The target is an anti-sigma factor antagonist from Streptomyces.

Target sequence: MMGEPTGTGSRRFLLETRPGGHPGTVVLILNGELDHDTVAPLRTALTEHRGAARVVVDCSGLRFCDSTGLNVLLKARLRMLPRGGRVDLAGLRPSVDRMFEITGARKIFRVYEDRGAALDDGSGRGRSDAPTTEDSASSGST

Starting minibinder: MRLEILRIIDQIVEVLEENGLPKTARMARALFENMAARASEGQFEGVKLFSQTILDNLRIQLDNN

Computed backbone of the complex, before any changes:
């Protein structure tokens, strides 16, 4: 008897699409690692929803994102802006958030703590880092 | 080639510095120069495209203010 597991069916990257609870809002839920080999499902989903008023990308399950993955998000934003649409991010893990910070992408996107916060904020309360401070964005002033 | 990417990096740095983000500009320069230095010949087009897309988004987001 061969006790070999068959556990190679999981993909390195999984994407789920859900309605956002408001007309014109779509949630894309990312899990795993996003790179040049795994980016196609995200590119396809963003293209399909290019007419949405808002796409919320839930990154809470995203463990890795390289420049290819980030570029797909950036291109989707450029494509949606002329129609008044936007791409918002939620739940960036520290390592992925750091890449967004050092590339300047954190200044480009609105970033929320989690999907719930993004969906509760119809007014766009989520904070991209404002370009007013360089090092002290998380100084904890309350 | 790499020279084209370096020109795009210079523009990214300039936009960030002009908008009061000199530390972000220094980190971005280091990151993008490292990406360019590590890229094989088959990867240069991807690095160039990424750098250009960052620059395009930054100009829209920052220069419209």
């Amino acid at each position: 008897m061969m006790g070999e597991p068959t556990g190679t069916g999981s993909r390195r990257f999984l994407l789920e699409t859900r309605p956002g609870g408001h007309p014109g809002t779509v949630v894309l839920i990312l899990n795993g690692e996003l790179d040049h080999d795994t980016v196609a499902p995200l590119r396809t989903a963003l293209t399909e929803h290019r007419g949405a008023a808002r796409v919320v990308v839930d990154c809470s399950g995203l463990r890795f994102c390289d420049s290819t993955g980030l570029n797909v998000l950036l291109k989707a934003r450029l494509r949606m802006l002329p129609r008044g649409g936007r791409v918002d991010l939620a739940g960036l893990r520290p390592s992925v958030d750091r890449m967004f910070e050092i590339t300047g992408a954190r200044k480009i996107f609105r970033v929320y703590e989690d999907r719930g916060a993004a969906l509760d904020d119809g007014s766009g309360r989520g904070r991209s880092d404002a370009p007013t401070t360089e090092d002290s964005a998380s100084s904890g002033s309350t | 080639m790499r020279l084209e990417i370096l020109r795009i990096i210079d523009q990214i740095v300039e936009v960030l510095e002009e908008n009061g983000l000199p530390k972000t500009a220094r980190m971005a320069r280091a990151l993008f120069e490292n990406m360019a230095a590590r890229a094989s010949e088959g990867q240069f087009e991807g690095v160039k495209l990424f750098s250009q897309t960052i620059l395009d988004n930054l100009r829209i987001q920052l220069d419209n203010n």

Nothing here is measured in a laboratory: every structure is a computer prediction, and every effect is judged from the modelled interface.

The first design makes the substitution Leu21Gln in a loop of the binder, where leucine rests against the target's Lys107 and Glu134. Predicted binding is greatly improved. Glutamine stays against Lys107 and also hydrogen-bonds to it, while the binder's Thr24 and Met27 gain contacts with target Lys107 and Glu101, respectively. A polar amide probably suits these charged surroundings better than a hydrocarbon does. This design becomes the template, the best so far and the basis for further substitutions.

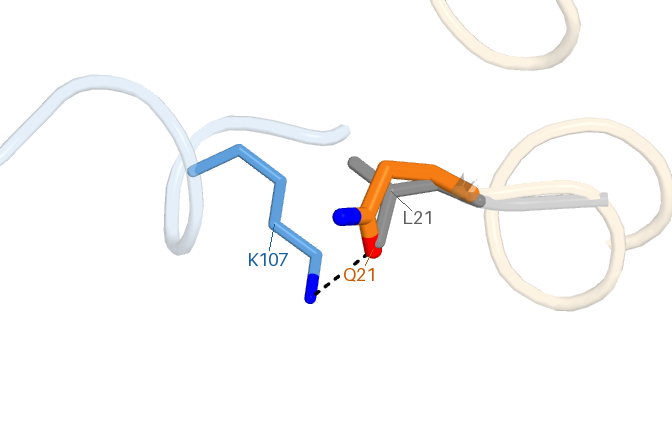
Leu21Gln beside target Lys107, with the old binder laid onto the new pose, the old side chain gray, the new one orange and the target residue blue. Each close-up shows one of several predicted models, with close polar atoms joined by dashes; the text goes by what most predictions agree on, which may be fewer bonds.

In helix 3, Leu49Asp replaces a leucine that only grazes the target's Asn71. The substitution is predicted to be helpful. Aspartate forms a hydrogen bond with Asn71 and a salt bridge with target Lys75, apparently putting an underused position to work with polar partners. Asp49 joins Gln21 in the template.

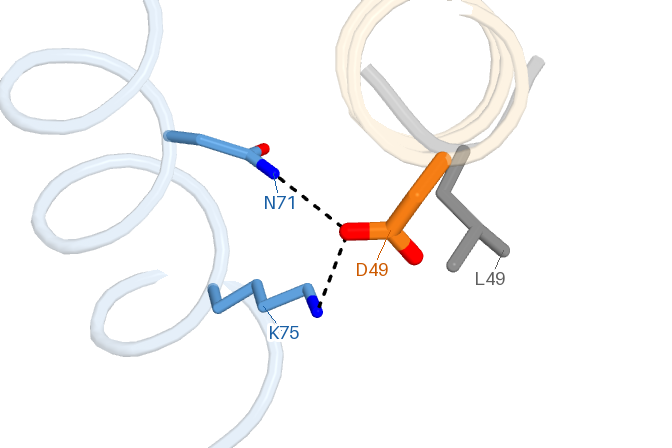
Leu49Asp with the target's Asn71 and Lys75.

Ile54Thr alters a helix 3 residue that sits against Leu74 and Thr103 of the target. It is predicted to be severely damaging, and the binder can no longer be placed with confidence. Threonine is branched like isoleucine but is smaller and carries a hydroxyl, so it may be a poor filler for a site that favors nonpolar bulk. Ile54 stays.

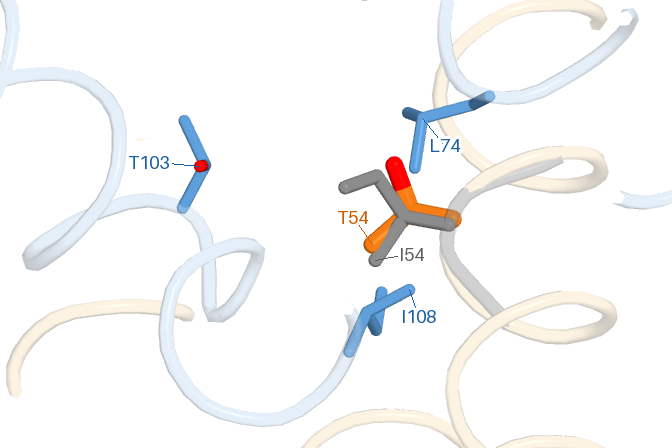
Ile54Thr laid onto the template's pose, near target Leu74, Thr103 and Ile108.

Lys23His falls in helix 2, at a lysine with no consistent target contact in this template. Predicted binding is essentially unchanged. Histidine finds no lasting partner either, which probably explains the indifference, and the template keeps its lysine.

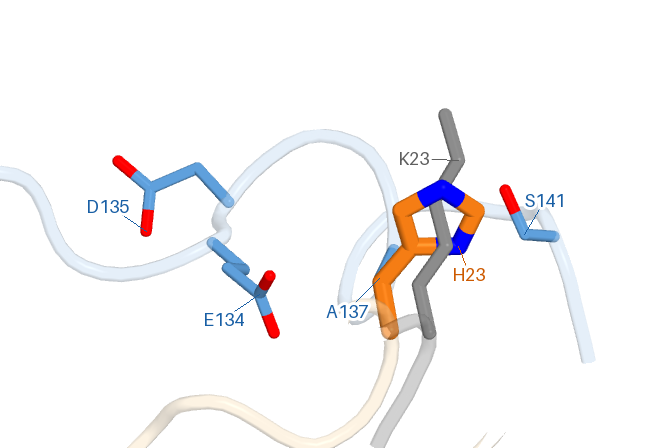
Lys23His with the target's Glu134, Asp135, Ala137 and Ser141.

The next design is Thr24Lys + Ile54Gln. Thr24, in helix 2, touches the target's Lys107, and Ile54 meets its Leu74 and Thr103. The pair is predicted to be very harmful and yields no reliable bound arrangement. Lysine could be repelled by Lys107, while glutamine again puts a polar group at position 54. The Ile54Thr result makes the second explanation plausible, but the two effects cannot be separated. Neither substitution is kept.

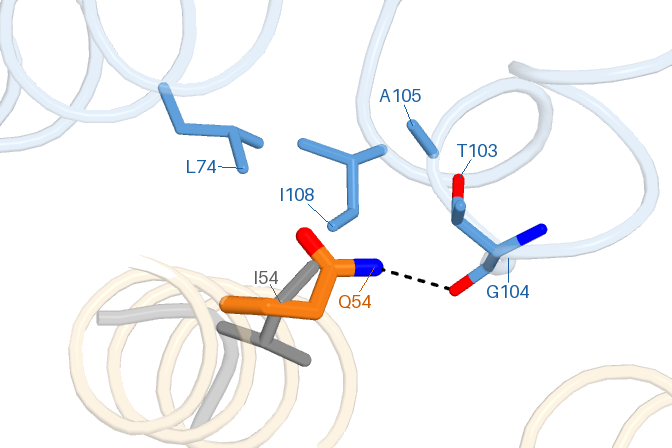
Ile54Gln among target Leu74, Thr103, Gly104, Ala105 and Ile108.

Gln21Asp returns to the loop, where glutamine lies along the target's Lys107 and hydrogen-bonds to it. Predicted binding is reduced. Aspartate still touches Lys107 and even forms a salt bridge with it, so the contacts alone do not explain the loss. Its shorter reach, or the cost of stripping water from a charged group, may outweigh the attraction. Gln21 remains.

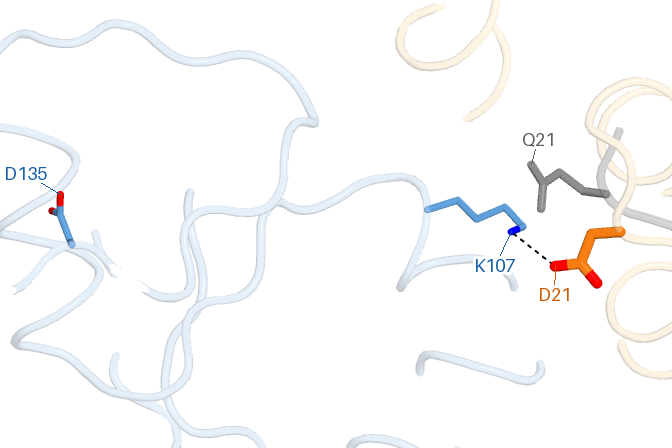
Gln21Asp with the target's Lys107 and Asp135.

Asn57Leu changes a helix 3 residue that hydrogen-bonds to the target's Arg77 and to the backbone of its Leu74, while also touching Leu74, Leu78 and Ile108. The substitution is predicted to be damaging. Leucine lies against the same residues but makes neither hydrogen bond, and the binder's Thr53, Ile54 and Asp56 lose contact with target Lys75, Thr103 and Leu78, respectively. Asparagine is retained; its directional bonds seem to position the helix in a way that extra hydrophobic surface cannot.

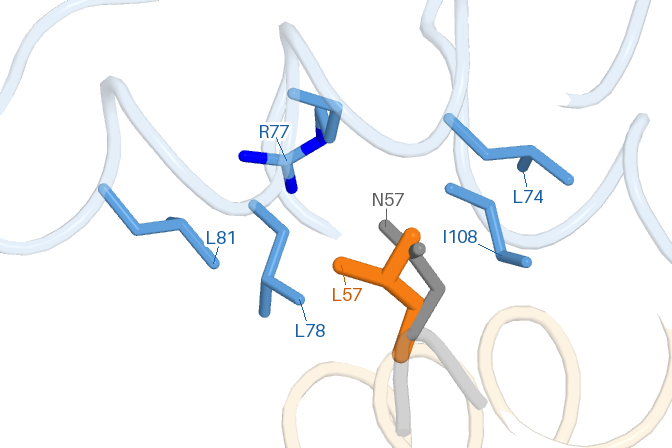
Asn57Leu among target Leu74, Arg77, Leu78, Leu81 and Ile108.

One turn back along the helix, Thr53Gln replaces a threonine that hydrogen-bonds to the target's Asn71 and nestles against its Leu74 and Lys75. Predicted binding is sharply reduced, with no dependable pose to inspect. Glutamine can also form hydrogen bonds, so the likelier difficulty is fitting its greater length into a close-packed spot. The template keeps Thr53.

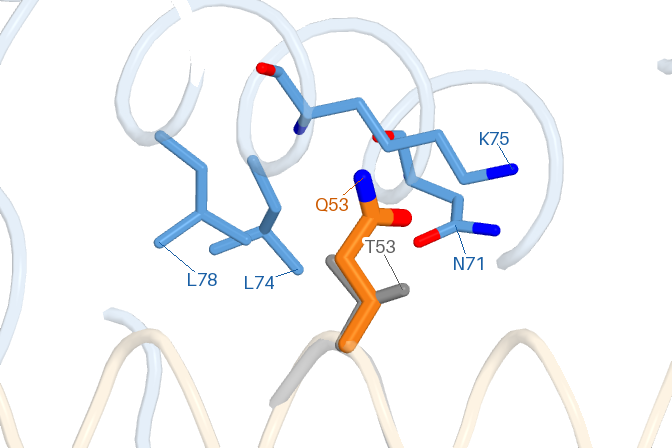
Thr53Gln laid onto the template's pose, near target Asn71, Leu74, Lys75 and Leu78.

Asp49Ser exchanges the aspartate that hydrogen-bonds to target Asn71 and pairs with the charge of target Lys75. It is predicted to be harmless. Serine hydrogen-bonds to both residues, and the binder's Gly20, Gln21 and Lys23 pick up contacts with the target's Glu134. A small polar side chain thus appears sufficient at position 49, with or without a charge. As there is no clear gain, Asp49 stays.

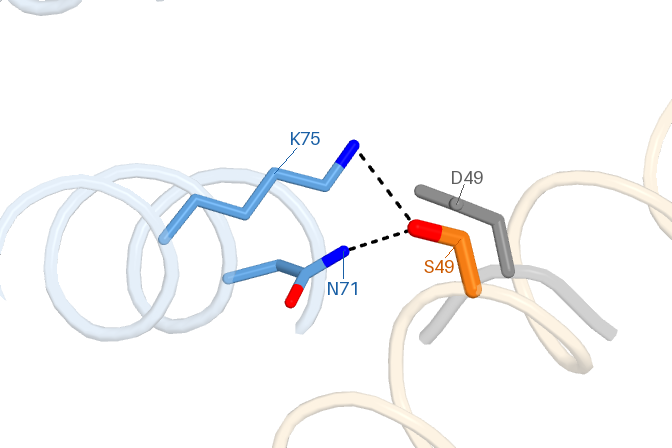
Asp49Ser with the target's Asn71 and Lys75.

Leu31Met + Phe50His involves two helices. Leu31, in helix 2, contacts the target's Ile102 and Thr103, while Phe50, in helix 3, spreads across its Ser67, Leu70, Asn71, Leu74 and Thr103. The combination is predicted to be highly damaging. Methionine preserves the leucine's contacts. Histidine gains a hydrogen bond to Asn71 but no longer reaches Leu74 or Thr103, and binder Gln61 parts from target Ile108. A smaller, more polar ring at position 50 is the natural suspect, although methionine may share the blame. The template is left as it is.

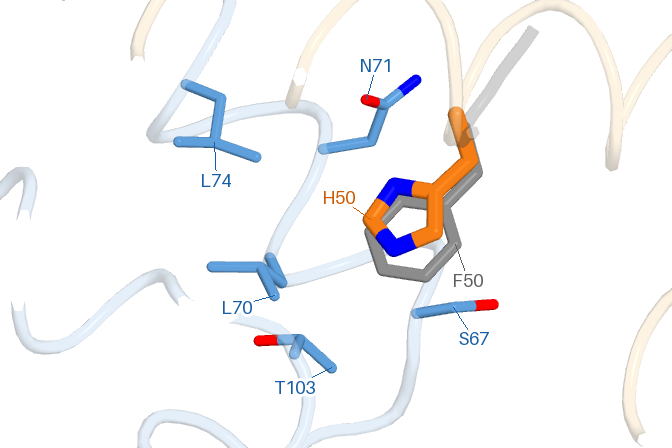
Phe50His among target Ser67, Leu70, Asn71, Leu74 and Thr103.

Glu18Arg + Leu31Tyr changes a helix 1 glutamate that has no regular target partner, together with the leucine lying on target Ile102 and Thr103. This design is predicted to be advantageous. Arginine likewise makes no steady contact, and tyrosine keeps both of the leucine's partners. The binder's Phe32 now touches Thr103 while its Ile54 ceases to, and its Gln61 hydrogen-bonds to the backbone of target Asp129. The larger ring may improve local packing, or the charge reversal may act indirectly, so neither can take sole credit. Both enter the template.

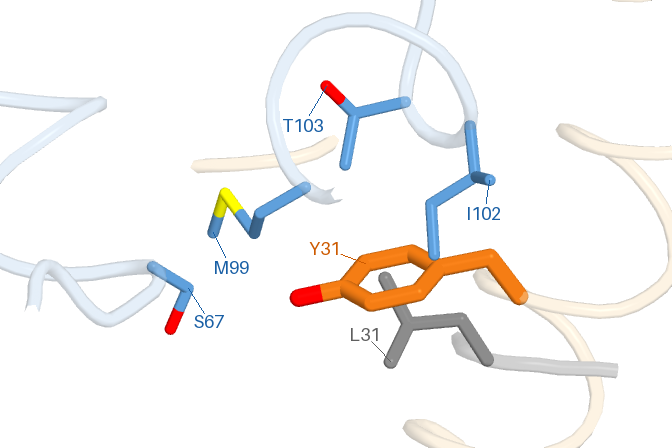
Leu31Tyr with the target's Ser67, Met99, Ile102 and Thr103.

Tyr31Lys + Phe32Ala replaces adjacent aromatic residues in helix 2, both touching the target's Thr103 and the tyrosine also its Ile102. Predicted binding is reduced. Lysine reaches the same partners as tyrosine, but alanine has no lasting contact. Elsewhere in the binder, Phe50 regains target Thr103, Thr53 no longer presses against target Asn71, and Gln61 loses its bond to target Asp129. Lost aromatic bulk or a new charge beside Ile102 could be responsible. Both rings are retained.

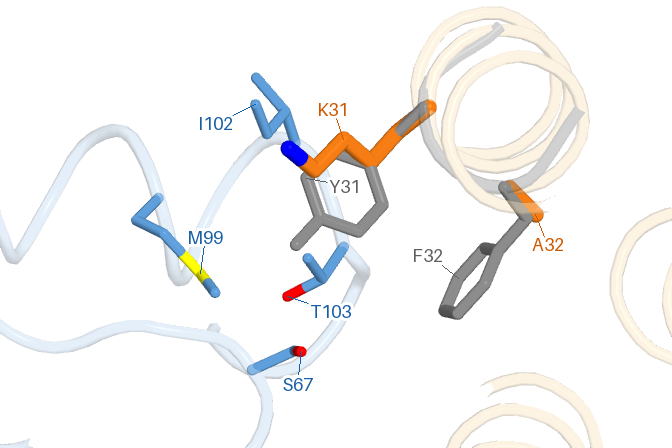
Tyr31Lys + Phe32Ala near target Ser67, Met99, Ile102 and Thr103.

Thr53Tyr revisits the threonine that hydrogen-bonds to target Asn71 and lies against Asn71, Leu74 and Lys75. It is predicted to be strongly harmful, and the binder's placement becomes uncertain. Tyrosine and glutamine differ in chemistry but are both larger than threonine, which supports the inference that space is limited here. Thr53 stays.

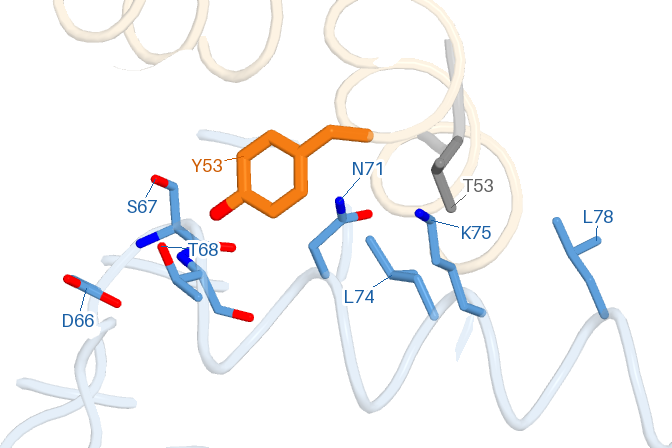
Thr53Tyr laid onto the template's pose, with target residues including Asn71, Leu74, Lys75 and Leu78.

Phe50Ala acts on the ring that, in the current template, covers the target's Ser67, Leu70, Asn71 and Leu74. The substitution is predicted to be harmful. Alanine merely brushes Asn71. Binder Ile54 recovers its contact with target Thr103, but Met27 and Gln61 lose theirs with target Glu101 and Asp129. A methyl group presumably leaves too much of this patch uncovered, and Phe50 is kept.

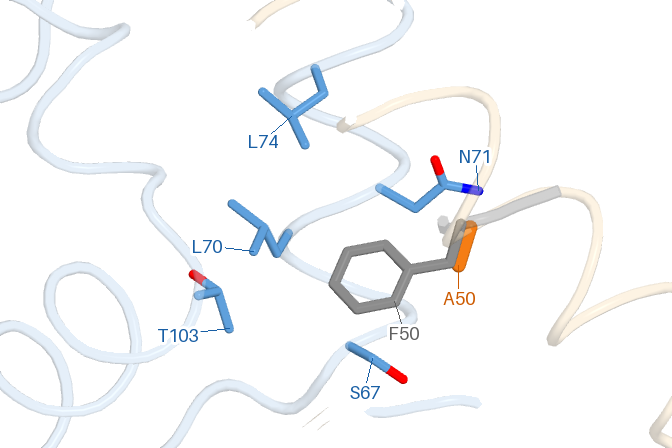
Phe50Ala among target Ser67, Leu70, Asn71, Leu74 and Thr103.

Tyr31His swaps the ring resting on the target's Ile102 and Thr103 for another. It is predicted to be tolerated. Histidine holds both contacts, and the binder's Phe50 and Ile54 return to Thr103 as its Gln61 releases target Asp129. Tyrosine's particular size and hydroxyl therefore seem dispensable, though without a clear improvement it remains in the template.

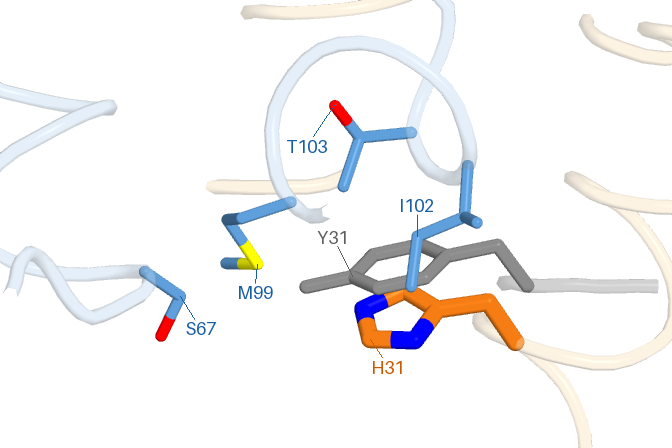
Tyr31His with the target's Ser67, Met99, Ile102 and Thr103.

Lys23Ile changes a helix 2 residue that in this template makes a backbone hydrogen bond to the target's Glu134. Predicted binding is about the same. Isoleucine has no persistent contact, and the bond between binder Gln61 and target Asp129 also disappears, suggesting that neither interaction contributes much. The substitution is not carried forward.

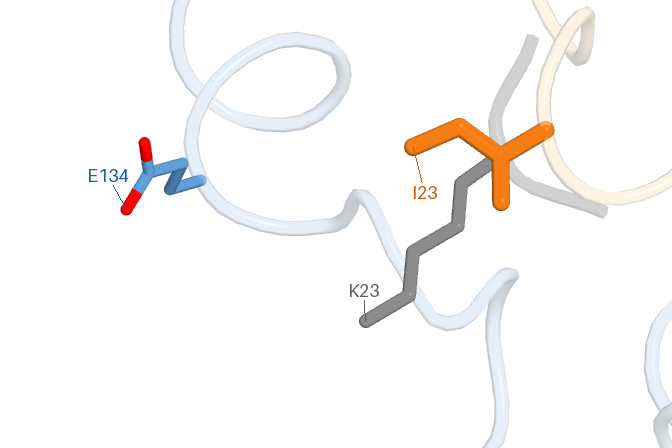
Lys23Ile beside the target's Glu134.

Leu16Lys lies in helix 1, where leucine only skims the target's Lys107. Predicted binding is greatly reduced. The binder shifts on the target, leaving the lysine in faint contact with target Glu101, Ile102, Thr103 and Gly104. Although binder Ile54 gains Thr103, Gln21 loses its hydrogen bond to Lys107, Thr24 its contact with Lys107, and Met27 its contact with Glu101. Leucine may help pack the binder's own helices, so that a charge here displaces the residues that face the target. Leu16 is retained.

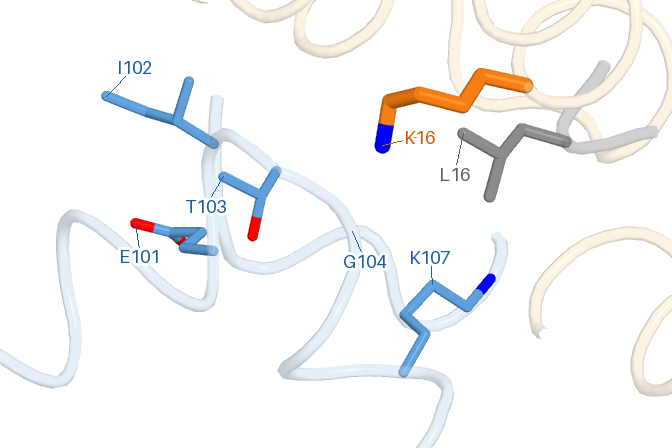
Leu16Lys near target Glu101, Ile102, Thr103, Gly104 and Lys107.

The best design overall carries Glu18Arg + Leu21Gln + Leu31Tyr + Leu49Asp. Its predicted binding is greatly improved over the start, and its interface is modelled with confidence.

Final sequence: MRLEILRIIDQIVEVLERNGQPKTARMARAYFENMAARASEGQFEGVKDFSQTILDNLRIQLDNN

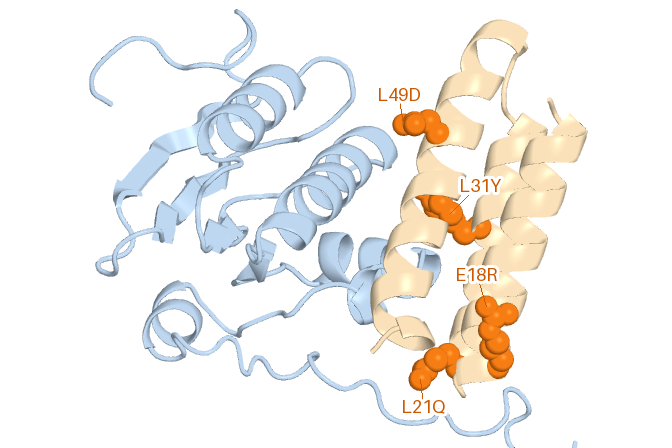
The whole final complex, with the target pale blue, the binder pale orange and the side chains that differ from the start as orange spheres.

Against this target, the predictions favor a binder whose helix 3 fits closely along the target helix bearing Asn71, Leu74 and Leu78. That calls for a large nonpolar ring at binder position 50, a compact threonine at 53, a hydrophobic side chain at 54, and an asparagine at 57 to hydrogen-bond with target Arg77 and the Leu74 backbone. At 49, a small polar residue, either aspartate or serine, serves the target's Asn71 and Lys75.

On the second patch, they favor a neutral glutamine at binder position 21 against target Lys107, and side chains at 31 and 32 that cover target Ile102 and Thr103, such as tyrosine or histidine followed by phenylalanine. Position 23 accepts varied chemistry. The changes to avoid, as modelled, are enlarging residue 53, making 54 polar, shrinking 50, removing the hydrogen bonds of 57, placing leucine or aspartate at 21, and putting lysine at 16, where a residue that scarcely meets the target still appears to support the interface.